Shaping a minibinder for a bacterial DUF488 protein

How does a binder grip a surface with few large side chains to hold? This site on a bacterial DUF488 domain-containing protein is mostly helical and rich in alanine and threonine, interspersed with larger residues that include glutamate, arginine and histidine. A partner must fit against small nonpolar groups while accommodating nearby charges and polar atoms. All structures and binding outcomes here are computational predictions, and none comes from an assay.

Target sequence: MKPIATIGVYGGTVETFLAALTAAGVGLLLDLRQRRGVRGPEYAWANSARLQHALAATGIEYRHVKGLAPTTELRELQYRADDLAGVGKRSRVTLAGAYAERYTREILDPFDLTTLVQDLPSDRATALFCVERDPQACHRALVAARLHSDHRLPITHLYPD

Starting binder, 93 residues: QKKSLKELFKEMSPEAQKRFFEIMKKIFKGDKIFEKFAKEAEGLEGEERTDFLLEIYAYAFIAKVIFAHPELPPKERRRAAFAALRKALREAQ

This is the structural model for those sequences.
Amino acid sequence: MKPIATIGVYGGTVETFLAALTAAGVGLLLDLRQRRGVRGPEYAWANSARLQHALAATGIEYRHVKGLAPTTELRELQYRADDLAGVGKRSRVTLAGAYAERYTREILDPFDLTTLVQDLPSDRATALFCVERDPQACHRALVAARLHSDHRLPITHLYPD
Amino acid sequence: QKKSLKELFKEMSPEAQKRFFEIMKKIFKGDKIFEKFAKEAEGLEGEERTDFLLEIYAYAFIAKVIFAHPELPPKERRRAAFAALRKALREAQ
């Protein structure tokens, strides 16, 4: 059985983020972001180079899975929905239905999850990662749901604070 | 408001900061992951080197304490790790 966790960045510190991963037995983090940078000093620890150093110090392997990242077009679609709803990326609590439908059809359905699952560790959890605090605000929840429904993997949603 | 690890460390005297690093060096003596990062730090100077070492030691220490308490629920393991880290900072002073 290959346990799956999800985790975000917003609301946390690097220390509480790492502690949450470590305490949950995470040994592999899959970065699902298209862009691996975060603007501003508060969450700069989640920029790719710094994040990889922090994970390595705790013994957590890092892997960027660009094939599961949203396209620029999909990201812009969600930003427009955010603007209409009067929220930003840091305050979003759910994805737009149009984004979820298109991500599923264009990215998730054609992706070879079977091969990805074969490569996952069975003695440690694997975390699906993007920046949004709530998994429902991020495509990681769609990936997690698919791993659960199609591959029967257990899912645990972690928070970085 | 709770102070960050970096804020707490920066409030310490230079002598206390050195003692903290000596404590961490003893704890991680022979640790291959730490030795790799210690080598990476040789390419850094001044405050950048100090900040890098502090971050790496703190992250590794948190993980080490969590791994030492497999009998505790995850929330309690996290609490123990942060308590132990604060204790190490106090002992260096």

Each design alters the current lead, the best binder so far, beginning with the starting sequence.

What does F37L do in the binder's third helix? Prediction: the design is far less likely to bind, by the model. F37 rests against target H53, A56 and A57. With leucine, the binder cannot be placed reliably, so there are no new contacts to explain the loss.

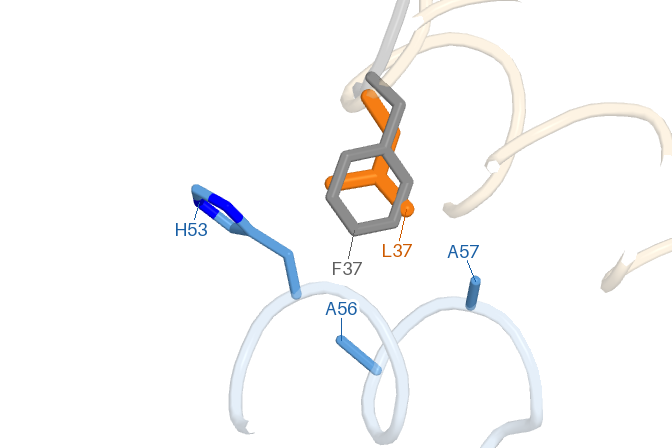
F37L overlaid on the earlier pose, with the old side chain gray, the new one orange, and target H53, A56 and A57 blue. Here and below, any dashes link polar atoms that lie close in one sampled model; the discussion ignores those that don't recur across predictions.

How does F67R, in the fourth helix, fare? Prediction: binding is expected to be much stronger. Arginine keeps phenylalanine's contact with target T22 and adds a hydrogen bond to the backbone of target T58. Its long stem and hydrogen-donating tip probably let it do both jobs. This design becomes the current lead.

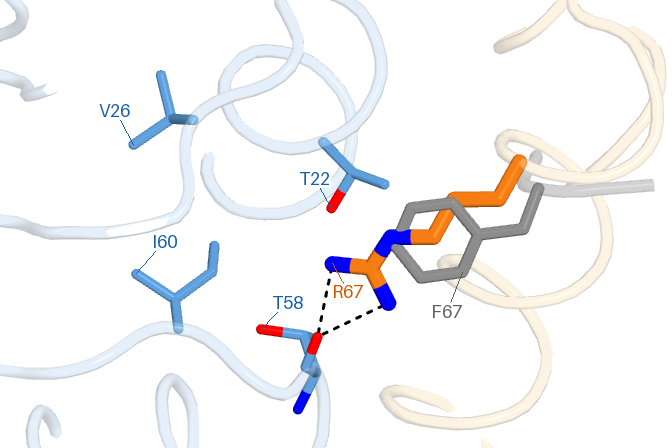
F67R beside target T22, V26, T58 and I60.

What follows from L5F in the first helix? Prediction: modelled binding is about the same. Either side chain only grazes target E15, so the ring seems to add little. The lead keeps L5.

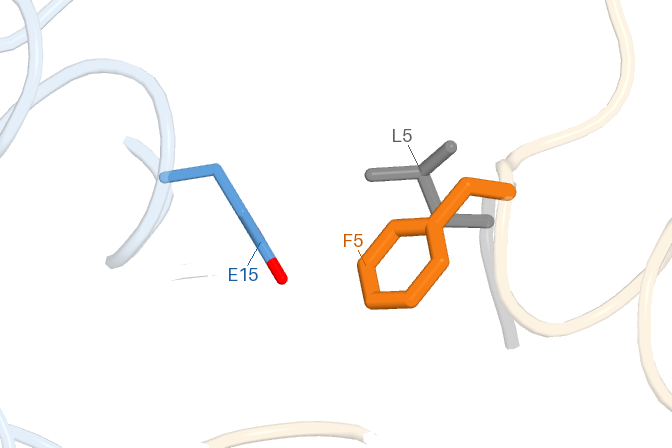
L5F near target E15.

What about F82T in the fifth helix? Prediction: the change is predicted to weaken binding greatly. F82 lies across target E15, T16 and A19, whereas threonine makes no lasting contact, and binder Y59 also loses touch with target E15. Threonine is probably too short to cover this patch, and F82 stays.

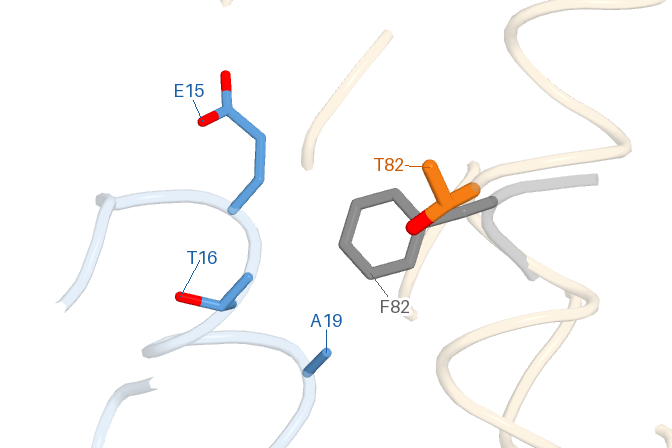
F82T with target E15, T16 and A19.

How does I66A affect the fourth helix's fit? Prediction: computed binding is weaker. Isoleucine meets target A19, T22 and A23, but alanine no longer reaches A19. Binder A63 picks up target T22 while binder R67 loses it. The smaller side chain likely leaves a looser fit, so I66 is retained.

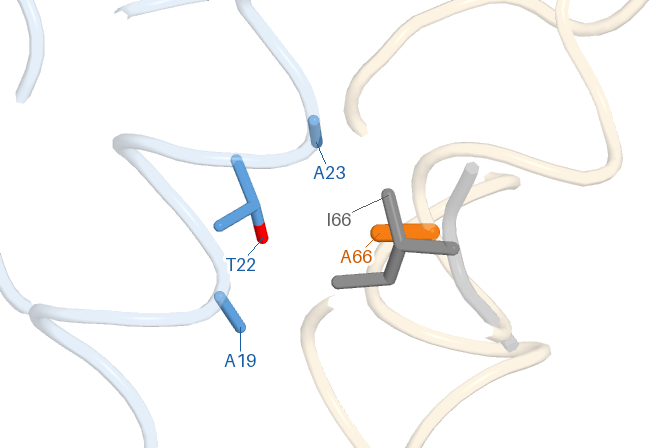
I66A facing target A19, T22 and A23.

What happens with E55D, in the same helix? Prediction: the design is about as likely to bind, by the model. In the current lead, E55 only brushes target R50, and the shorter aspartate has no consistent partner. So marginal a contact apparently costs little to lose. The lead is unchanged.

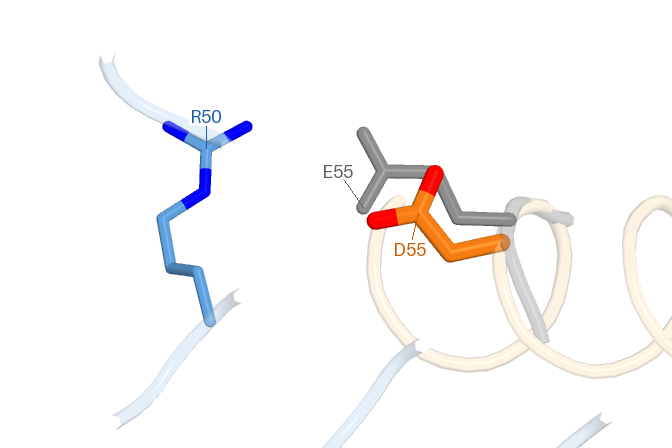
E55D near target R50.

What do L5F and Y59G do together? Prediction: modelled binding holds roughly level. Y59, in the fourth helix, covers target V14, E15, L18, A54 and A57, while glycine merely skims target L18 and T58. Binder F5 now leans on target E15 and forms a backbone hydrogen bond with it, and binder K6 approaches the like charge of target R50. Gains may offset losses, or the tyrosine may matter less than its contacts suggest. Neither change is kept.

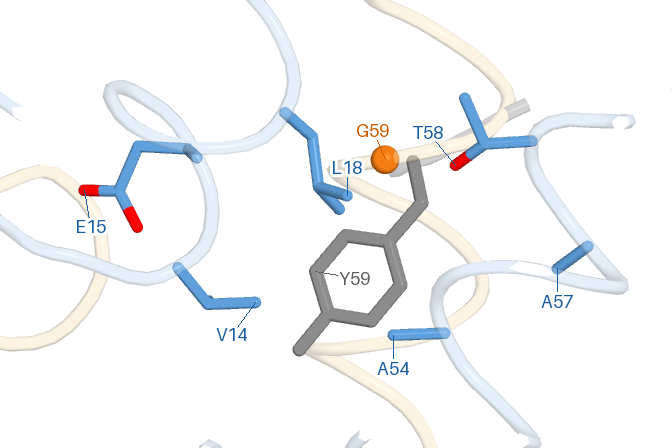
Y59G with target V14, E15, L18, A54, A57 and T58.

How does F37Q fare? Prediction: expected binding is essentially unchanged. Like phenylalanine, glutamine lies against target A56 and A57, and it hydrogen-bonds to the backbone of target H53 and A57. These bonds plausibly compensate for the missing ring, which leucine's side chain could not do. The lead keeps F37.

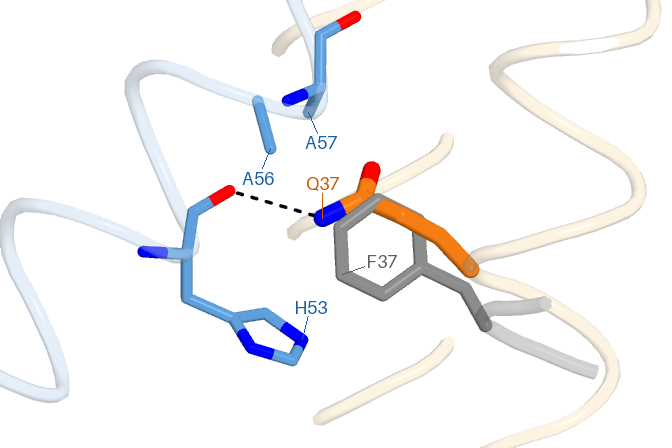
F37Q beside target H53, A56 and A57.

What does Y59H do? Prediction: the change is predicted to weaken binding. Histidine retains target V14, L18 and A54 but gives up E15 and A57, and binder I62 loses target A19. A more polar ring may be poorly suited to this largely nonpolar patch. The change is dropped.

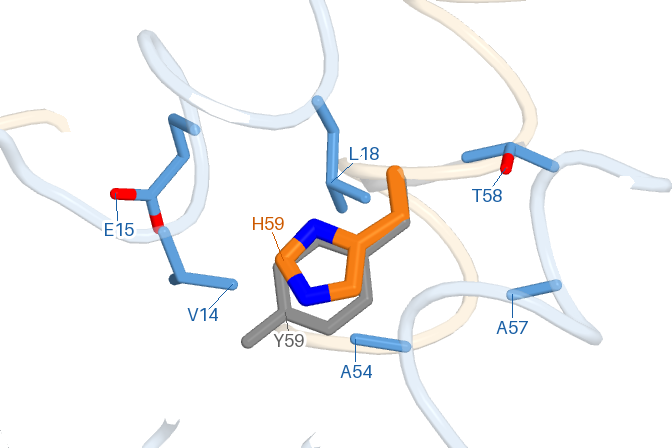
Y59H among target V14, E15, L18, A54, A57 and T58.

What comes of pairing I66K with the loop change L72M? Prediction: binding is far less likely, by the model. In the lead, I66 sits against target A19, T22 and A23, and L72 has no regular contact. The new design finds no dependable placement. A charge in place of the isoleucine is the likelier cause, but the pair does not separate the effects. Both are set aside.

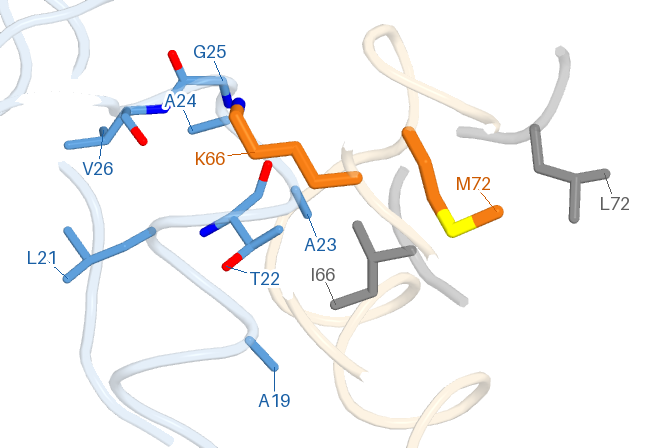
I66K and L72M overlaid on the earlier pose, near target residues including A19, T22 and A23.

What is the effect of F37G? Prediction: computed binding is weaker. Glycine gives up the contacts with target H53, A56 and A57, although binder I33 now reaches A57. Lost packing and a more flexible helix may both contribute, but the contacts do not explain why leucine fares worse still. F37 stays.

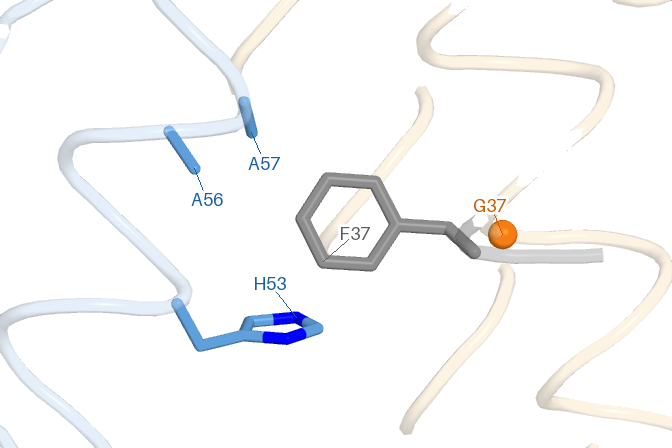
F37G with target H53, A56 and A57.

How do F34L and L54Y, in the third and fourth helices, fare together? Prediction: the design is more likely to bind, by the model. L34 settles against target A57, which F34 only grazes. Binder Y54 lightly touches target E15, where leucine has no steady partner, and binder Y59 loses target A57. Either change could supply the gain, and both enter the current lead.

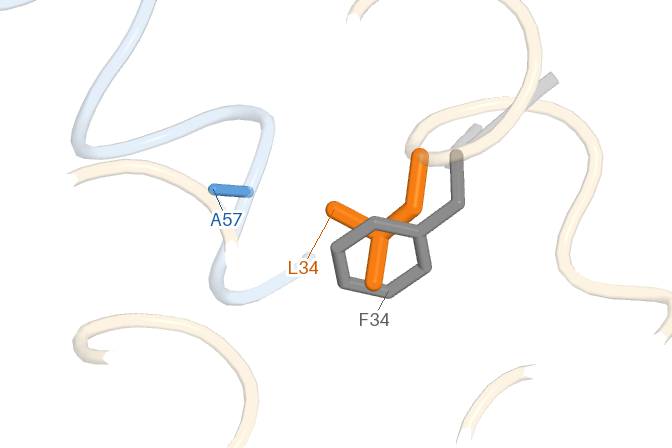
F34L next to target A57.

What does L5F do in this lead? Prediction: modelled binding is about the same. Neither side chain holds a contact with the target here. Binder I56 gains one with target H53, to no evident benefit, and L5 remains.

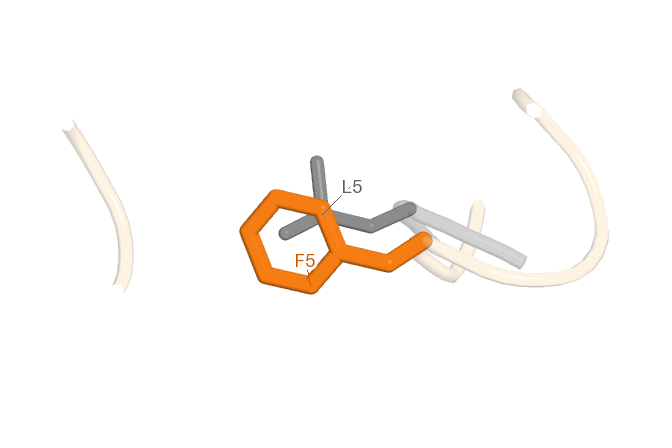
L5F, with no target residue close enough to be drawn.

What happens with Y59D? Prediction: binding is expected to be much weaker. Tyrosine's contacts with target V14, E15, L18 and A54 disappear, aspartate finds no stable replacement, and the binder shifts position. Burying a negative charge against nonpolar groups, close to target E15, is probably too costly. The lead stands.

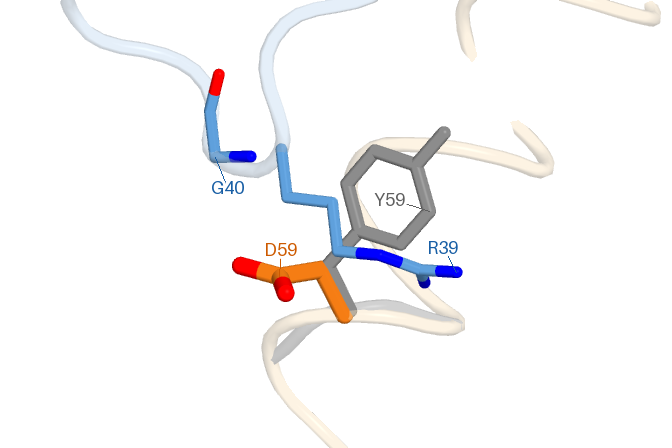
Y59D, with the old binder overlaid on the new pose and target R39 and G40 drawn.

What about E40L together with A63L? Prediction: the pair is predicted to weaken binding sharply. E40, in the third helix, just reaches target H53, while A63, in the fourth, nestles against target T58. With both leucines, no reliable complex emerges. Crowding at binder position 63 is plausible, though losing the glutamate may also matter. Neither change is carried forward.

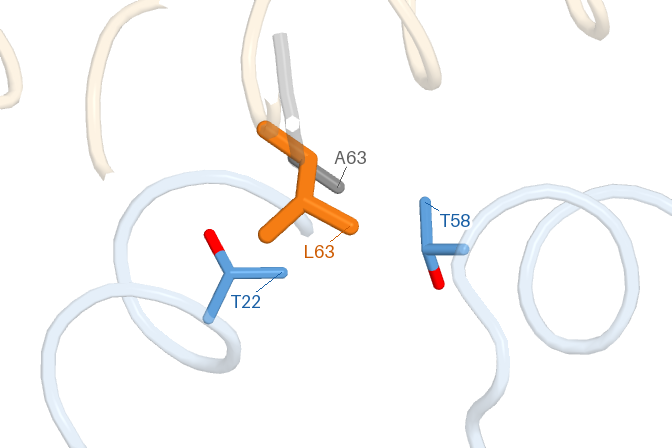
A63L near target T22 and T58.

How does Y59A fare? Prediction: the change is predicted to strengthen binding. Alanine keeps target A54 and lets go of V14, E15 and L18. Elsewhere, binder L5 meets target E15, binder K6 forms a backbone hydrogen bond with it, and binder E40 hydrogen-bonds to target H53, while binder F37 loses target A57. A small, nonpolar, helix-favoring residue may let the surrounding surfaces fit better, without glycine's flexibility or the polarity of histidine and aspartate. This design becomes the current lead.

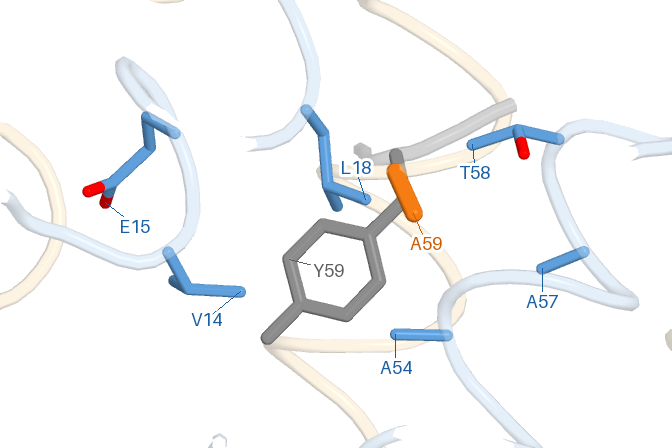
Y59A with target V14, E15, L18, A54, A57 and T58.

The best design overall carries F34L, L54Y, Y59A and F67R. Its predicted binding is far stronger than the starting binder's, and its interface is modelled with confidence.

Final sequence: QKKSLKELFKEMSPEAQKRFFEIMKKIFKGDKILEKFAKEAEGLEGEERTDFLYEIYAAAFIAKVIRAHPELPPKERRRAAFAALRKALREAQ

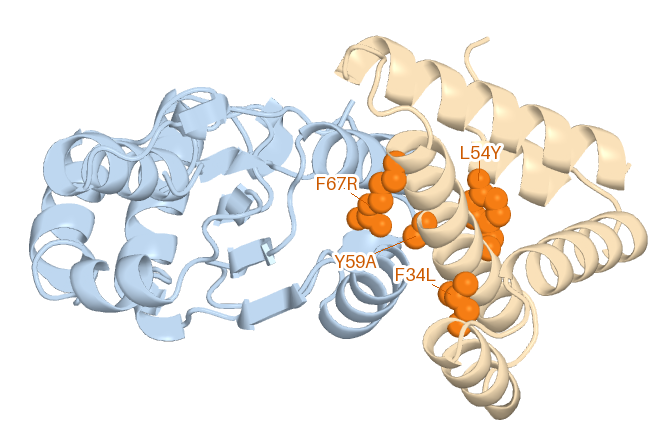
The whole final complex, with the target pale blue, the binder pale orange, and side chains that differ from the start as orange spheres.

What does this target want from a binder? The predictions favor substantial nonpolar side chains over its alanines and threonines: binder F82 across target E15, T16 and A19, and binder I66 across target A19, T22 and A23. At binder position 67 they favor arginine, which combines packing with a hydrogen bond to the target's backbone. Position 37 accepts phenylalanine or a hydrogen-bonding glutamine. Position 59 does best with alanine, even though tyrosine touches more of the target, and binder L34 and Y54 are favored as a pair.

The predictions argue against shrinking binder positions 66 and 82, against leucine or glycine at 37, and against histidine or especially aspartate at 59. Lysine at 66 and leucine at 63 also deserve caution, though each appears only alongside another change. At the fringe of the interface, L5F and E55D make little predicted difference.